Designing a helical minibinder for a Patescibacteria peptidase-domain protein

The starting design is a 63-residue minibinder whose two helices lie against a largely strand-and-loop surface of its target, a peptidase S24/S26A/S26B/S26C domain-containing protein from the Patescibacteria group. All structures and outcomes here come from computational prediction and an assessment of the modelled interface, with nothing measured.

Target sequence: MEQYTTKLRTFFQKHKRMPGYSEMCTLFGFASKNAVAKVVGKLIDAGVVEKDSRGKLVPVALTETVPLLGHIEAGFPSAAEEVALDRISVDELLLGKREKMYLLRVKGLSMVDAGIYEGDLLLVERTCQAKVGDIVVANLDGDWTVKYLREKKGKKYLEAANEDYPDLWPQLSLEIGGVVRSVIRTYGNR

Starting design: SEELLREAEMLQEEYRQYSRETIEKLKTASEEEREELKKEYKKMMKIMMRRQDALMELIAANQ

Folding the sequences together gives this model.
Amino acid sequence: MEQYTTKLRTFFQKHKRMPGYSEMCTLFGFASKNAVAKVVGKLIDAGVVEKDSRGKLVPVALTETVPLLGHIEAGFPSAAEEVALDRISVDELLLGKREKMYLLRVKGLSMVDAGIYEGDLLLVERTCQAKVGDIVVANLDGDWTVKYLREKKGKKYLEAANEDYPDLWPQLSLEIGGVVRSVIRTYGNR
Amino acid sequence: SEELLREAEMLQEEYRQYSRETIEKLKTASEEEREELKKEYKKMMKIMMRRQDALMELIAANQ
């Protein structure tokens, strides 16, 4: 079943449409549409595709995936281990089931010790419910900033991940606009 | 749309300016005046946060 899902995904990414049954015969390597219909039925049962009100196939779970190949030890020569063989959708990994997500581009150096560098993208959940230790997007006395949320003696404040930056204590208010869930950094000009 | 993004930027600048003005007022305020200024500021900031949320939902809906 996985091989047929992969073939459909590849076709959909290339053509931006679902294949017809004749195209699926070629794509799946079947001589008859009856064999295709059986596979399509299983793909519907598995939630990979569905039929719309007109009876046409539409994609449900054809999001691109990449293989998870294991891990590589840093500092010593090692072969990358081809383990299996799980496949991961990057969208599912990063977004999960959260519906109110947005991106911010990082400017400045105040979070470098958290591994957040200028030019990075932050994937932020838009929520006011944050916990101490979260990296938050917050409005402190009218200014938006990204910092650790901290608390001392019942008072919340913001801490940089950089020793050259002072702790920031509210004079007026501290309001949480979001919680940073992921940092995305790409290399090469893509 | 660009109009919604520009509106969000204007909202942020409006409240940044209001925050600066409030801090200046605190420099010469009596203790009683300080408490009233902080109380009013917190109320206005909650309104700003609600307006920001509404703009973000409109921006998301118009993609």

Every target residue discussed is numbered 100 or above, so lower numbers belong to the binder. On helix 1, Q12 rests on the target's W144, R16 forms a salt bridge with D143, S19 hydrogen-bonds to the D141 backbone, and T22 and I23 lean on L172. On helix 2, Y41 hydrogen-bonds to the G142 backbone and lies against L172 and S173. M45 meets E175, M49 covers W144 and E175, and M56 sits against Y102 and R126. D53 pairs with R126, and E57 with both K100 and R126.

Each mutant is made from, and compared with, the best design so far, called the parent.

Mutant 1. What follows from I23->V and K38->V? I23 on helix 1 leans on the target's L172, and K38 on helix 2 grazes Q171. Prediction: The mutant ranks lower, and the model cannot place it reliably on the target. Valine is a carbon shorter than isoleucine and may reach L172 less well, though either change could be responsible.

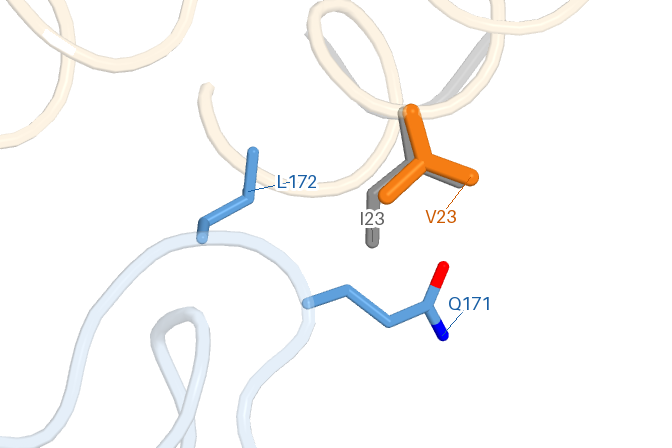
I23->V beside the target's Q171 and L172, with the old side chain gray, the new one orange and target residues blue. Throughout, dashed lines are the polar contacts of just the one model drawn; a bond that most other predictions lack is treated as absent in the text.

Mutant 2. How does K38->L fare with Y41->M? K38 just reaches the target's Q171, while Y41 bonds to the G142 backbone and covers L172 and S173. Prediction: The calculation strongly disfavors the pair and finds no dependable binding arrangement. Methionine has neither tyrosine's flat ring nor its hydroxyl, a plausible cause given how little K38 touches.

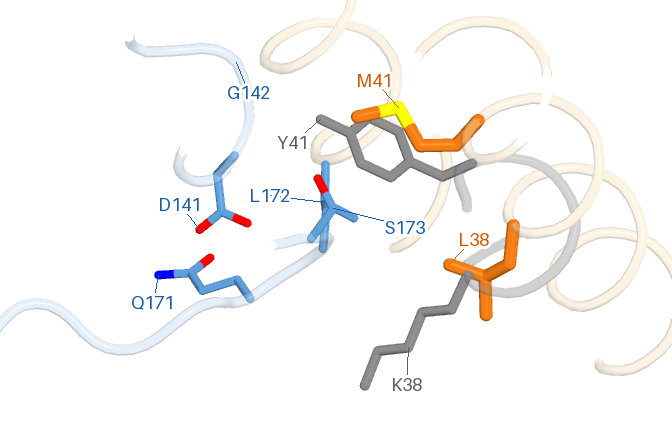
Y41->M and K38->L with the target's D141, G142, Q171, L172 and S173.

Mutant 3. What do I23->Q and Y41->F do? I23 supplies nonpolar contact with the target's L172, and Y41 combines contact there with its bond to G142. Prediction: The effect is negative. F41 lies against D141, L172 and S173 but makes no hydrogen bond, and Q23 only skims D141 and L172. Elsewhere, M45 loses E175 and M56 loses R126. The missing hydroxyl and a polar group beside the target's leucine may both contribute.

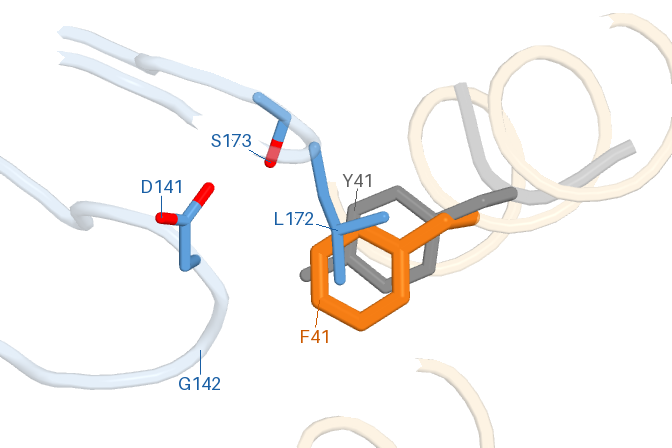
Y41->F among the target's D141, G142, L172 and S173.

Mutant 4. What happens with R16->Y and M45->P? R16 forms a salt bridge with the target's D143, and M45, in the middle of helix 2, rests on E175. Prediction: By the model, this mutant is less likely to bind, and its position is uncertain. Tyrosine removes the charge that pairs with D143, and proline tends to break helices, so each is a suspect.

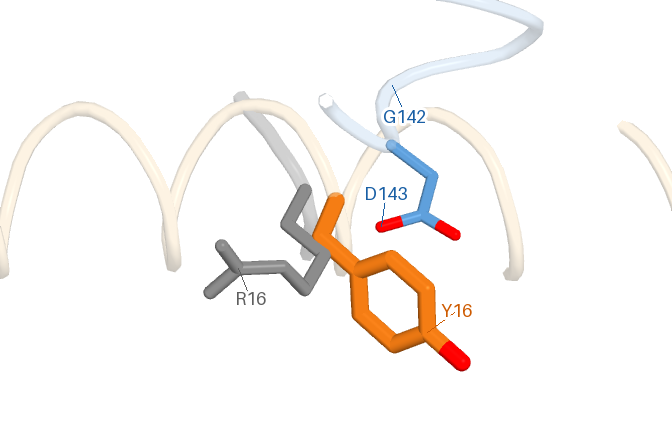
R16->Y near the target's G142 and D143.

Mutant 5. How does the design respond to K46->A and D53->R? On helix 2, K46 brushes the target's E175 and D53 pairs with R126. Prediction: It ranks below the parent. A46 makes no lasting contact, and R53 hardly meets R126. M56 also slips off Y102 and R126, and E57 loses its salt bridge to K100. Putting a positive charge opposite the target's arginine probably unsettles this end of the helix.

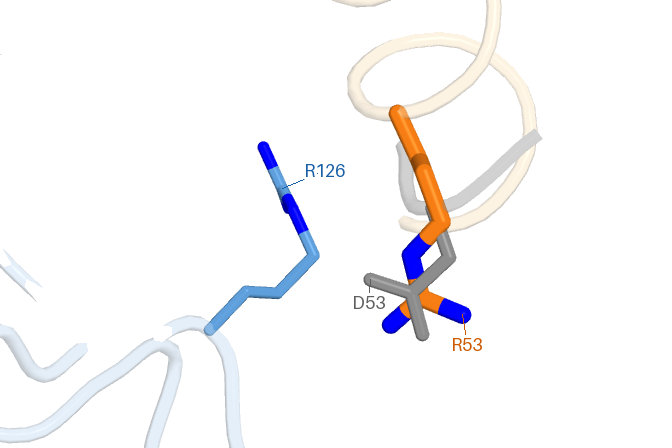
D53->R opposite the target's R126.

Mutant 6. What comes of Q12->N and I23->L? Both are on helix 1, where Q12 rests on the target's W144 and I23 on L172. Prediction: The calculation favors this mutant, which becomes the parent with both changes. N12 hydrogen-bonds to W144, L23 reaches Q171 as well as L172, and the binder's L26 now settles against L172. The shorter amide may suit the tryptophan's ring NH, and leucine, branching farther from the backbone, may fit the loop better. Their separate shares are unknown.

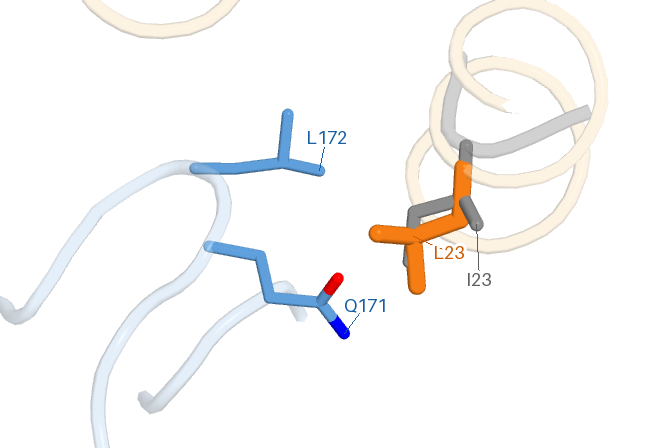
I23->L beside the target's Q171 and L172.

Mutant 7. What about S19->N with Y41->I? In this parent, S19 lightly touches the target's D141, G142 and L172, while Y41 keeps its bond to G142 and its contact with L172 and S173. Prediction: The effect is strongly negative, with no trustworthy placement. Isoleucine cannot supply tyrosine's side-chain hydrogen bond, and asparagine may crowd the loop around D141.

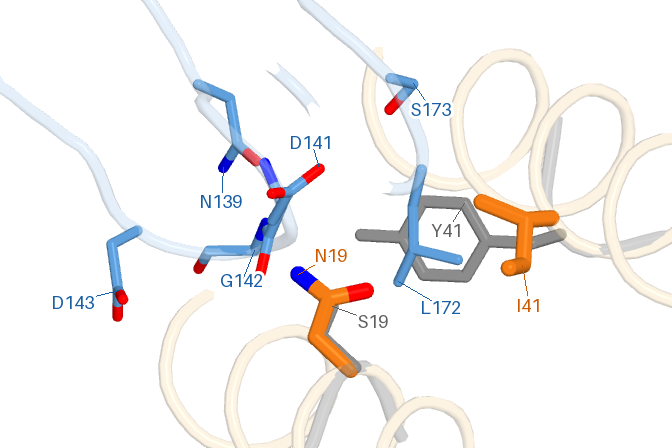
S19->N and Y41->I, overlaid on the parent's pose, with the target's N139, D141, G142, D143, L172 and S173.

Mutant 8. How do S19->K and Y41->H compare with the parent? Again, S19 skims the target's D141, G142 and L172, and Y41 spans G142, L172 and S173. Prediction: The mutant ranks far lower, and the model settles on no clear complex. Histidine offers a ring and hydrogen bonding but probably lacks tyrosine's reach. The long lysine at 19 could also be at fault.

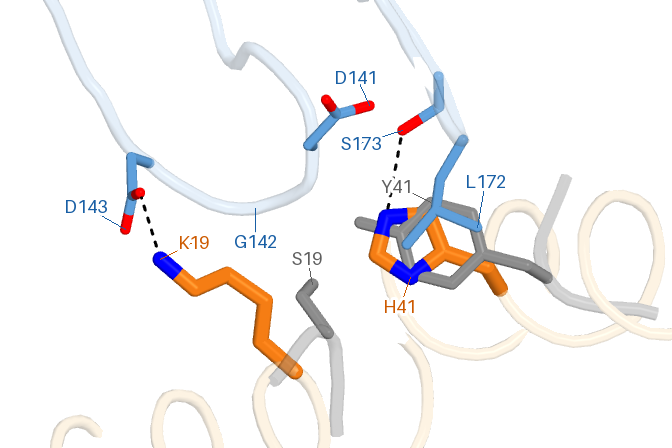
Y41->H and S19->K with the target's D141, G142, D143, L172 and S173.

Mutant 9. What is the effect of Y15->M and S19->G? These residues are a turn apart on helix 1, with Y15 grazing the target's G142 and S19 grazing D141, G142 and L172. Prediction: The model finds this mutant more likely to bind, so both changes pass into the new parent. M15 lies against W144, N12 adds close contact with that ring, and the backbone of R16 hydrogen-bonds to the backbone of G142. G19 keeps serine's light contacts. Flexible methionine may fit the tryptophan while glycine lets the helix approach the loop, though neither is tested alone.

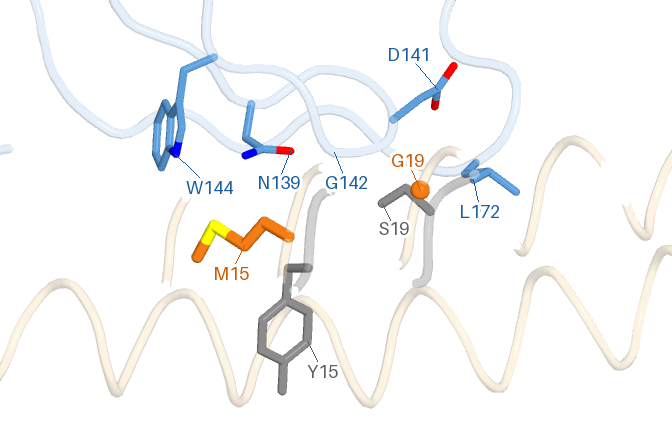
S19->G and Y15->M with the target's N139, D141, G142, W144 and L172.

Mutant 10. Where do R16->Y and L23->H leave the design? R16 makes the backbone bond to the target's G142, and L23 sits against Q171 and L172. Prediction: It ranks far below the parent and cannot be placed with confidence. Polar, rigid histidine may be a poor partner for L172. Tyrosine could in principle keep a backbone bond, but its ring may fit badly here, as it may in mutant 4.

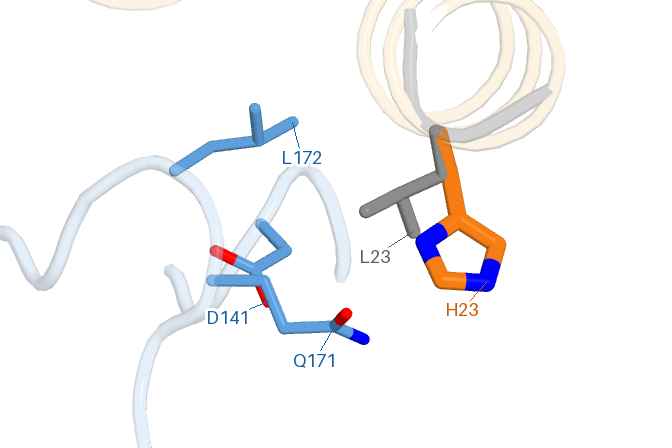
L23->H, overlaid on the parent's pose, with the target's D141, Q171 and L172.

Mutant 11. What results from M15->Q and E57->M? M15 rests on the target's W144, and E57, near the end of helix 2, forms salt bridges with K100 and R126. Prediction: The calculation heavily disfavors this mutant. Q15 hydrogen-bonds to N139 and W144, but M57 only brushes R126, and M56 loses contact with that arginine. The new bonds apparently cannot make up for the lost charge pairing, the lost nonpolar contact with W144, or both.

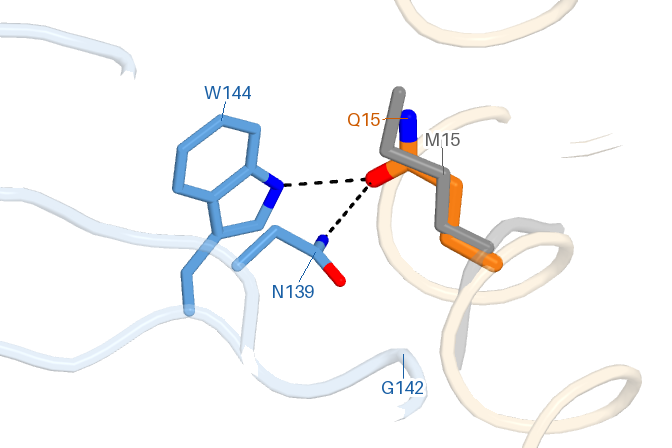
M15->Q with the target's N139, G142 and W144.

Mutant 12. What do L5->Y and M10->A bring? Both positions are early in helix 1, and neither keeps in touch with the target. Prediction: The effect is about neutral, and the parent is kept. Y5 and A10 also stay clear of the target, which likely explains the indifference.

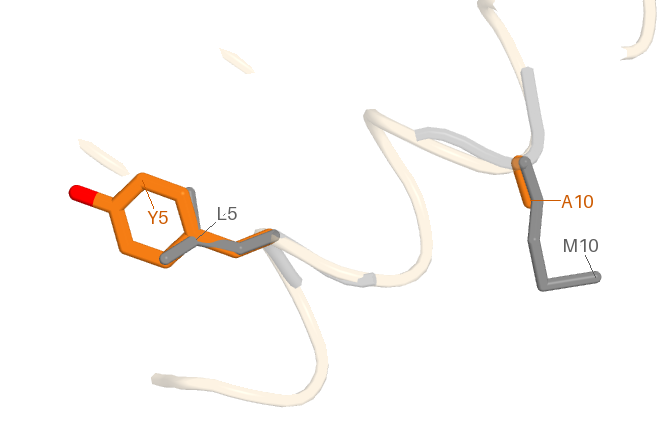
L5->Y and M10->A, with no target residue near enough to draw.

Mutant 13. How does K39->A with Q52->H rank? On helix 2, K39 has no regular partner on the target, while Q52 lies against W144. Prediction: It is roughly level with the parent, which stays. A39 remains out of contact, and H52 takes over the contact with W144, so histidine seems an adequate stand-in.

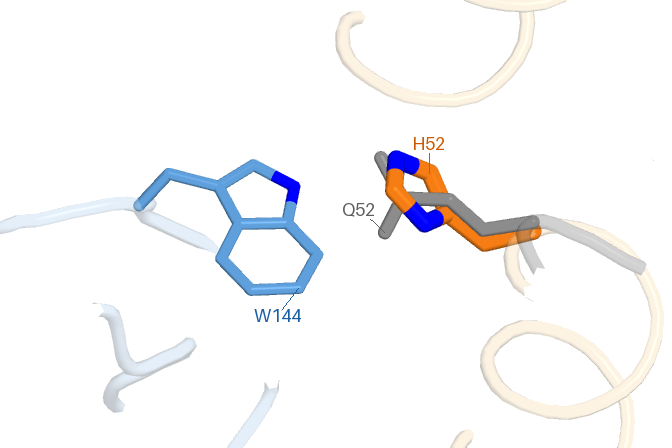
Q52->H next to the target's W144.

Mutant 14. What follows from K42->R and R51->Q? K42 skims the target's L172 and S173, and R51, farther along helix 2, makes no persistent contact. Prediction: The calculation has no real preference, and neither change is kept. R42 hydrogen-bonds to the L172 backbone, while Q51 stays off the target. The added bond may gain little because it replaces bonds to water.

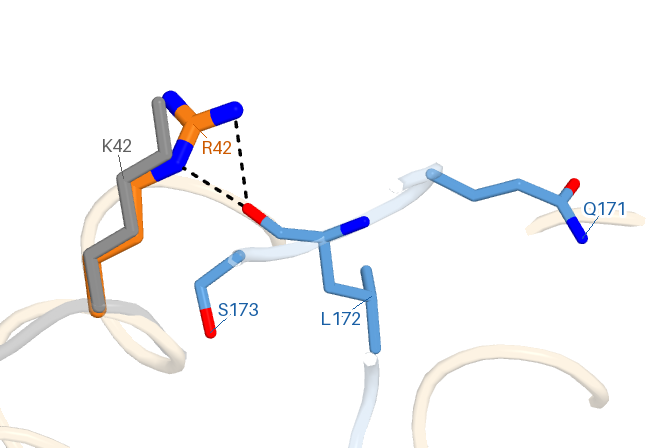
K42->R near the target's Q171, L172 and S173.

Mutant 15. What happens with G19->S and E57->R? G19 lies lightly against the target's D141, G142 and L172, and E57 pairs with K100 and R126. Prediction: The mutant is less likely to bind, by the model. R57 still touches R126, but now brings like charges together. S19 hydrogen-bonds to the backbones of D141 and G142, while R16 trades its G142 bond for contact with D143. Y41 loses a contact with D141, and M56 loses R126. Charge repulsion is a likely cause, and serine may also shift helix 1.

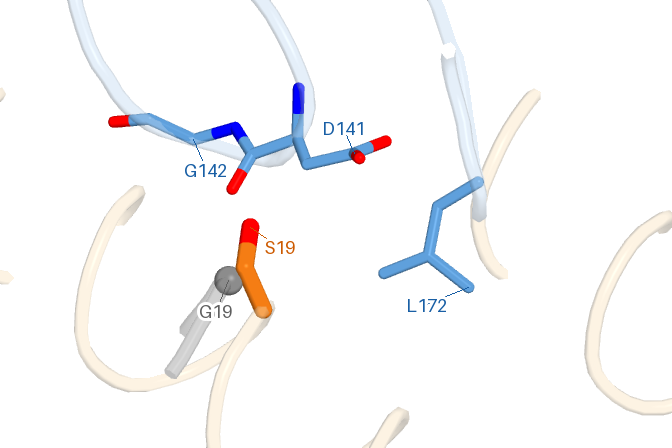
G19->S with the target's D141, G142 and L172.

Mutant 16. How do M45->K and Q52->N fare? In this parent, M45 only brushes the target's N139, G142, S173 and E175, and Q52 rests on W144. Prediction: The ranking is essentially unchanged, so the parent stays. K45 hydrogen-bonds to N139 and S173 and lies against E175, forming a salt bridge. The shorter N52 scarcely reaches W144, and Y41 loses D141. Gains and losses may cancel.

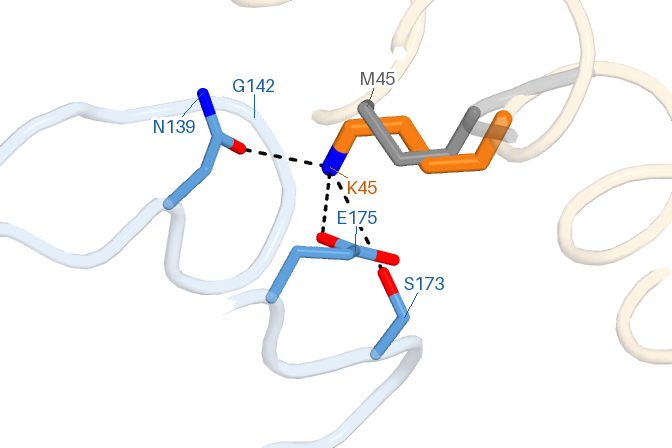
M45->K among the target's N139, G142, S173 and E175.

Mutant 17. What comes of T22->W and K38->N? T22 on helix 1 leans on the target's L172, and K38 on helix 2 grazes Q171 and L172. Prediction: The effect is large and negative, and the model gives no reliable complex. Tryptophan may be too bulky for the space beside L172, though the change at 38 could also matter.

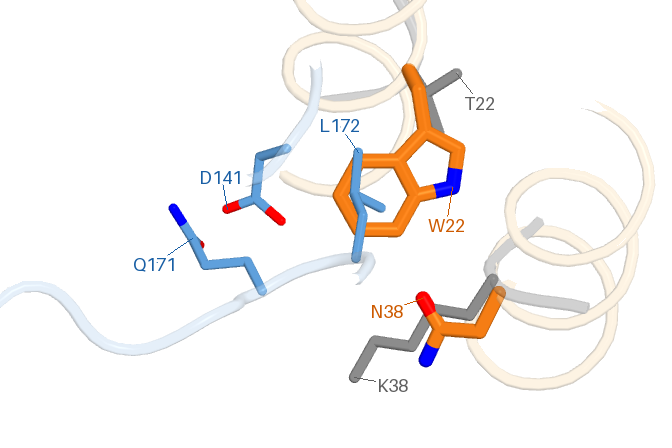
T22->W and K38->N, overlaid on the parent's pose, with the target's D141, Q171 and L172.

The best design overall is mutant 9, carrying Q12->N, Y15->M, S19->G and I23->L, all on helix 1. It ranks far higher than the start, and its interface is predicted with confidence.

Final design: SEELLREAEMLNEEMRQYGRETLEKLKTASEEEREELKKEYKKMMKIMMRRQDALMELIAANQ

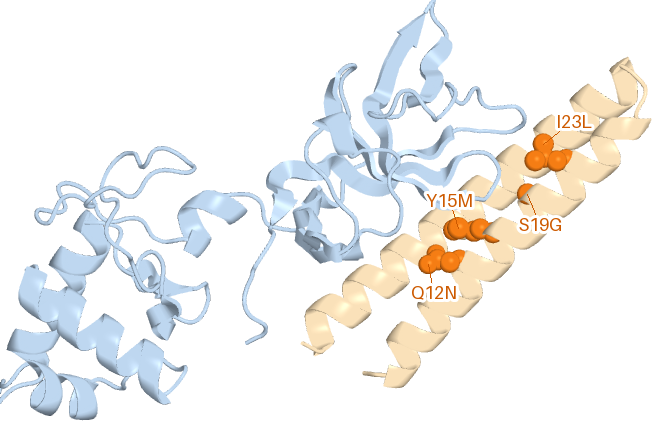
The whole final complex, with the target pale blue, the binder pale orange and side chains that differ from the start as orange spheres.

What does this target want from a binder? Since every mutant carries two changes, preferences at single positions remain inferences. Around the target's L172, the predictions favor leucine at binder position 23, supported by T22 and L26, and tyrosine at 41, whose hydroxyl can reach the G142 backbone. Glycine at 19 accompanies a backbone bond from R16 to that same G142. At the target's W144, they favor a short amide at 12 and methionine at 15, alongside M49 and either glutamine or histidine at 52. The target's positive K100 and R126 call for acidic side chains at 53 and 57, with M56 against Y102 and R126. In the final model, K46 pairs with the target's E175.

The predictions disfavor mutants that replace Y41, remove or reverse the negative charge at 53 or 57, or put valine or a polar residue at 23. Tyrosine at 16, tryptophan at 22, larger residues at 19, replacements for K38 and proline at 45 also appear only in lower-ranking mutants. Positions 5, 10, 39 and 51 seem tolerant, and extra hydrogen bonds do not by themselves ensure better predicted binding.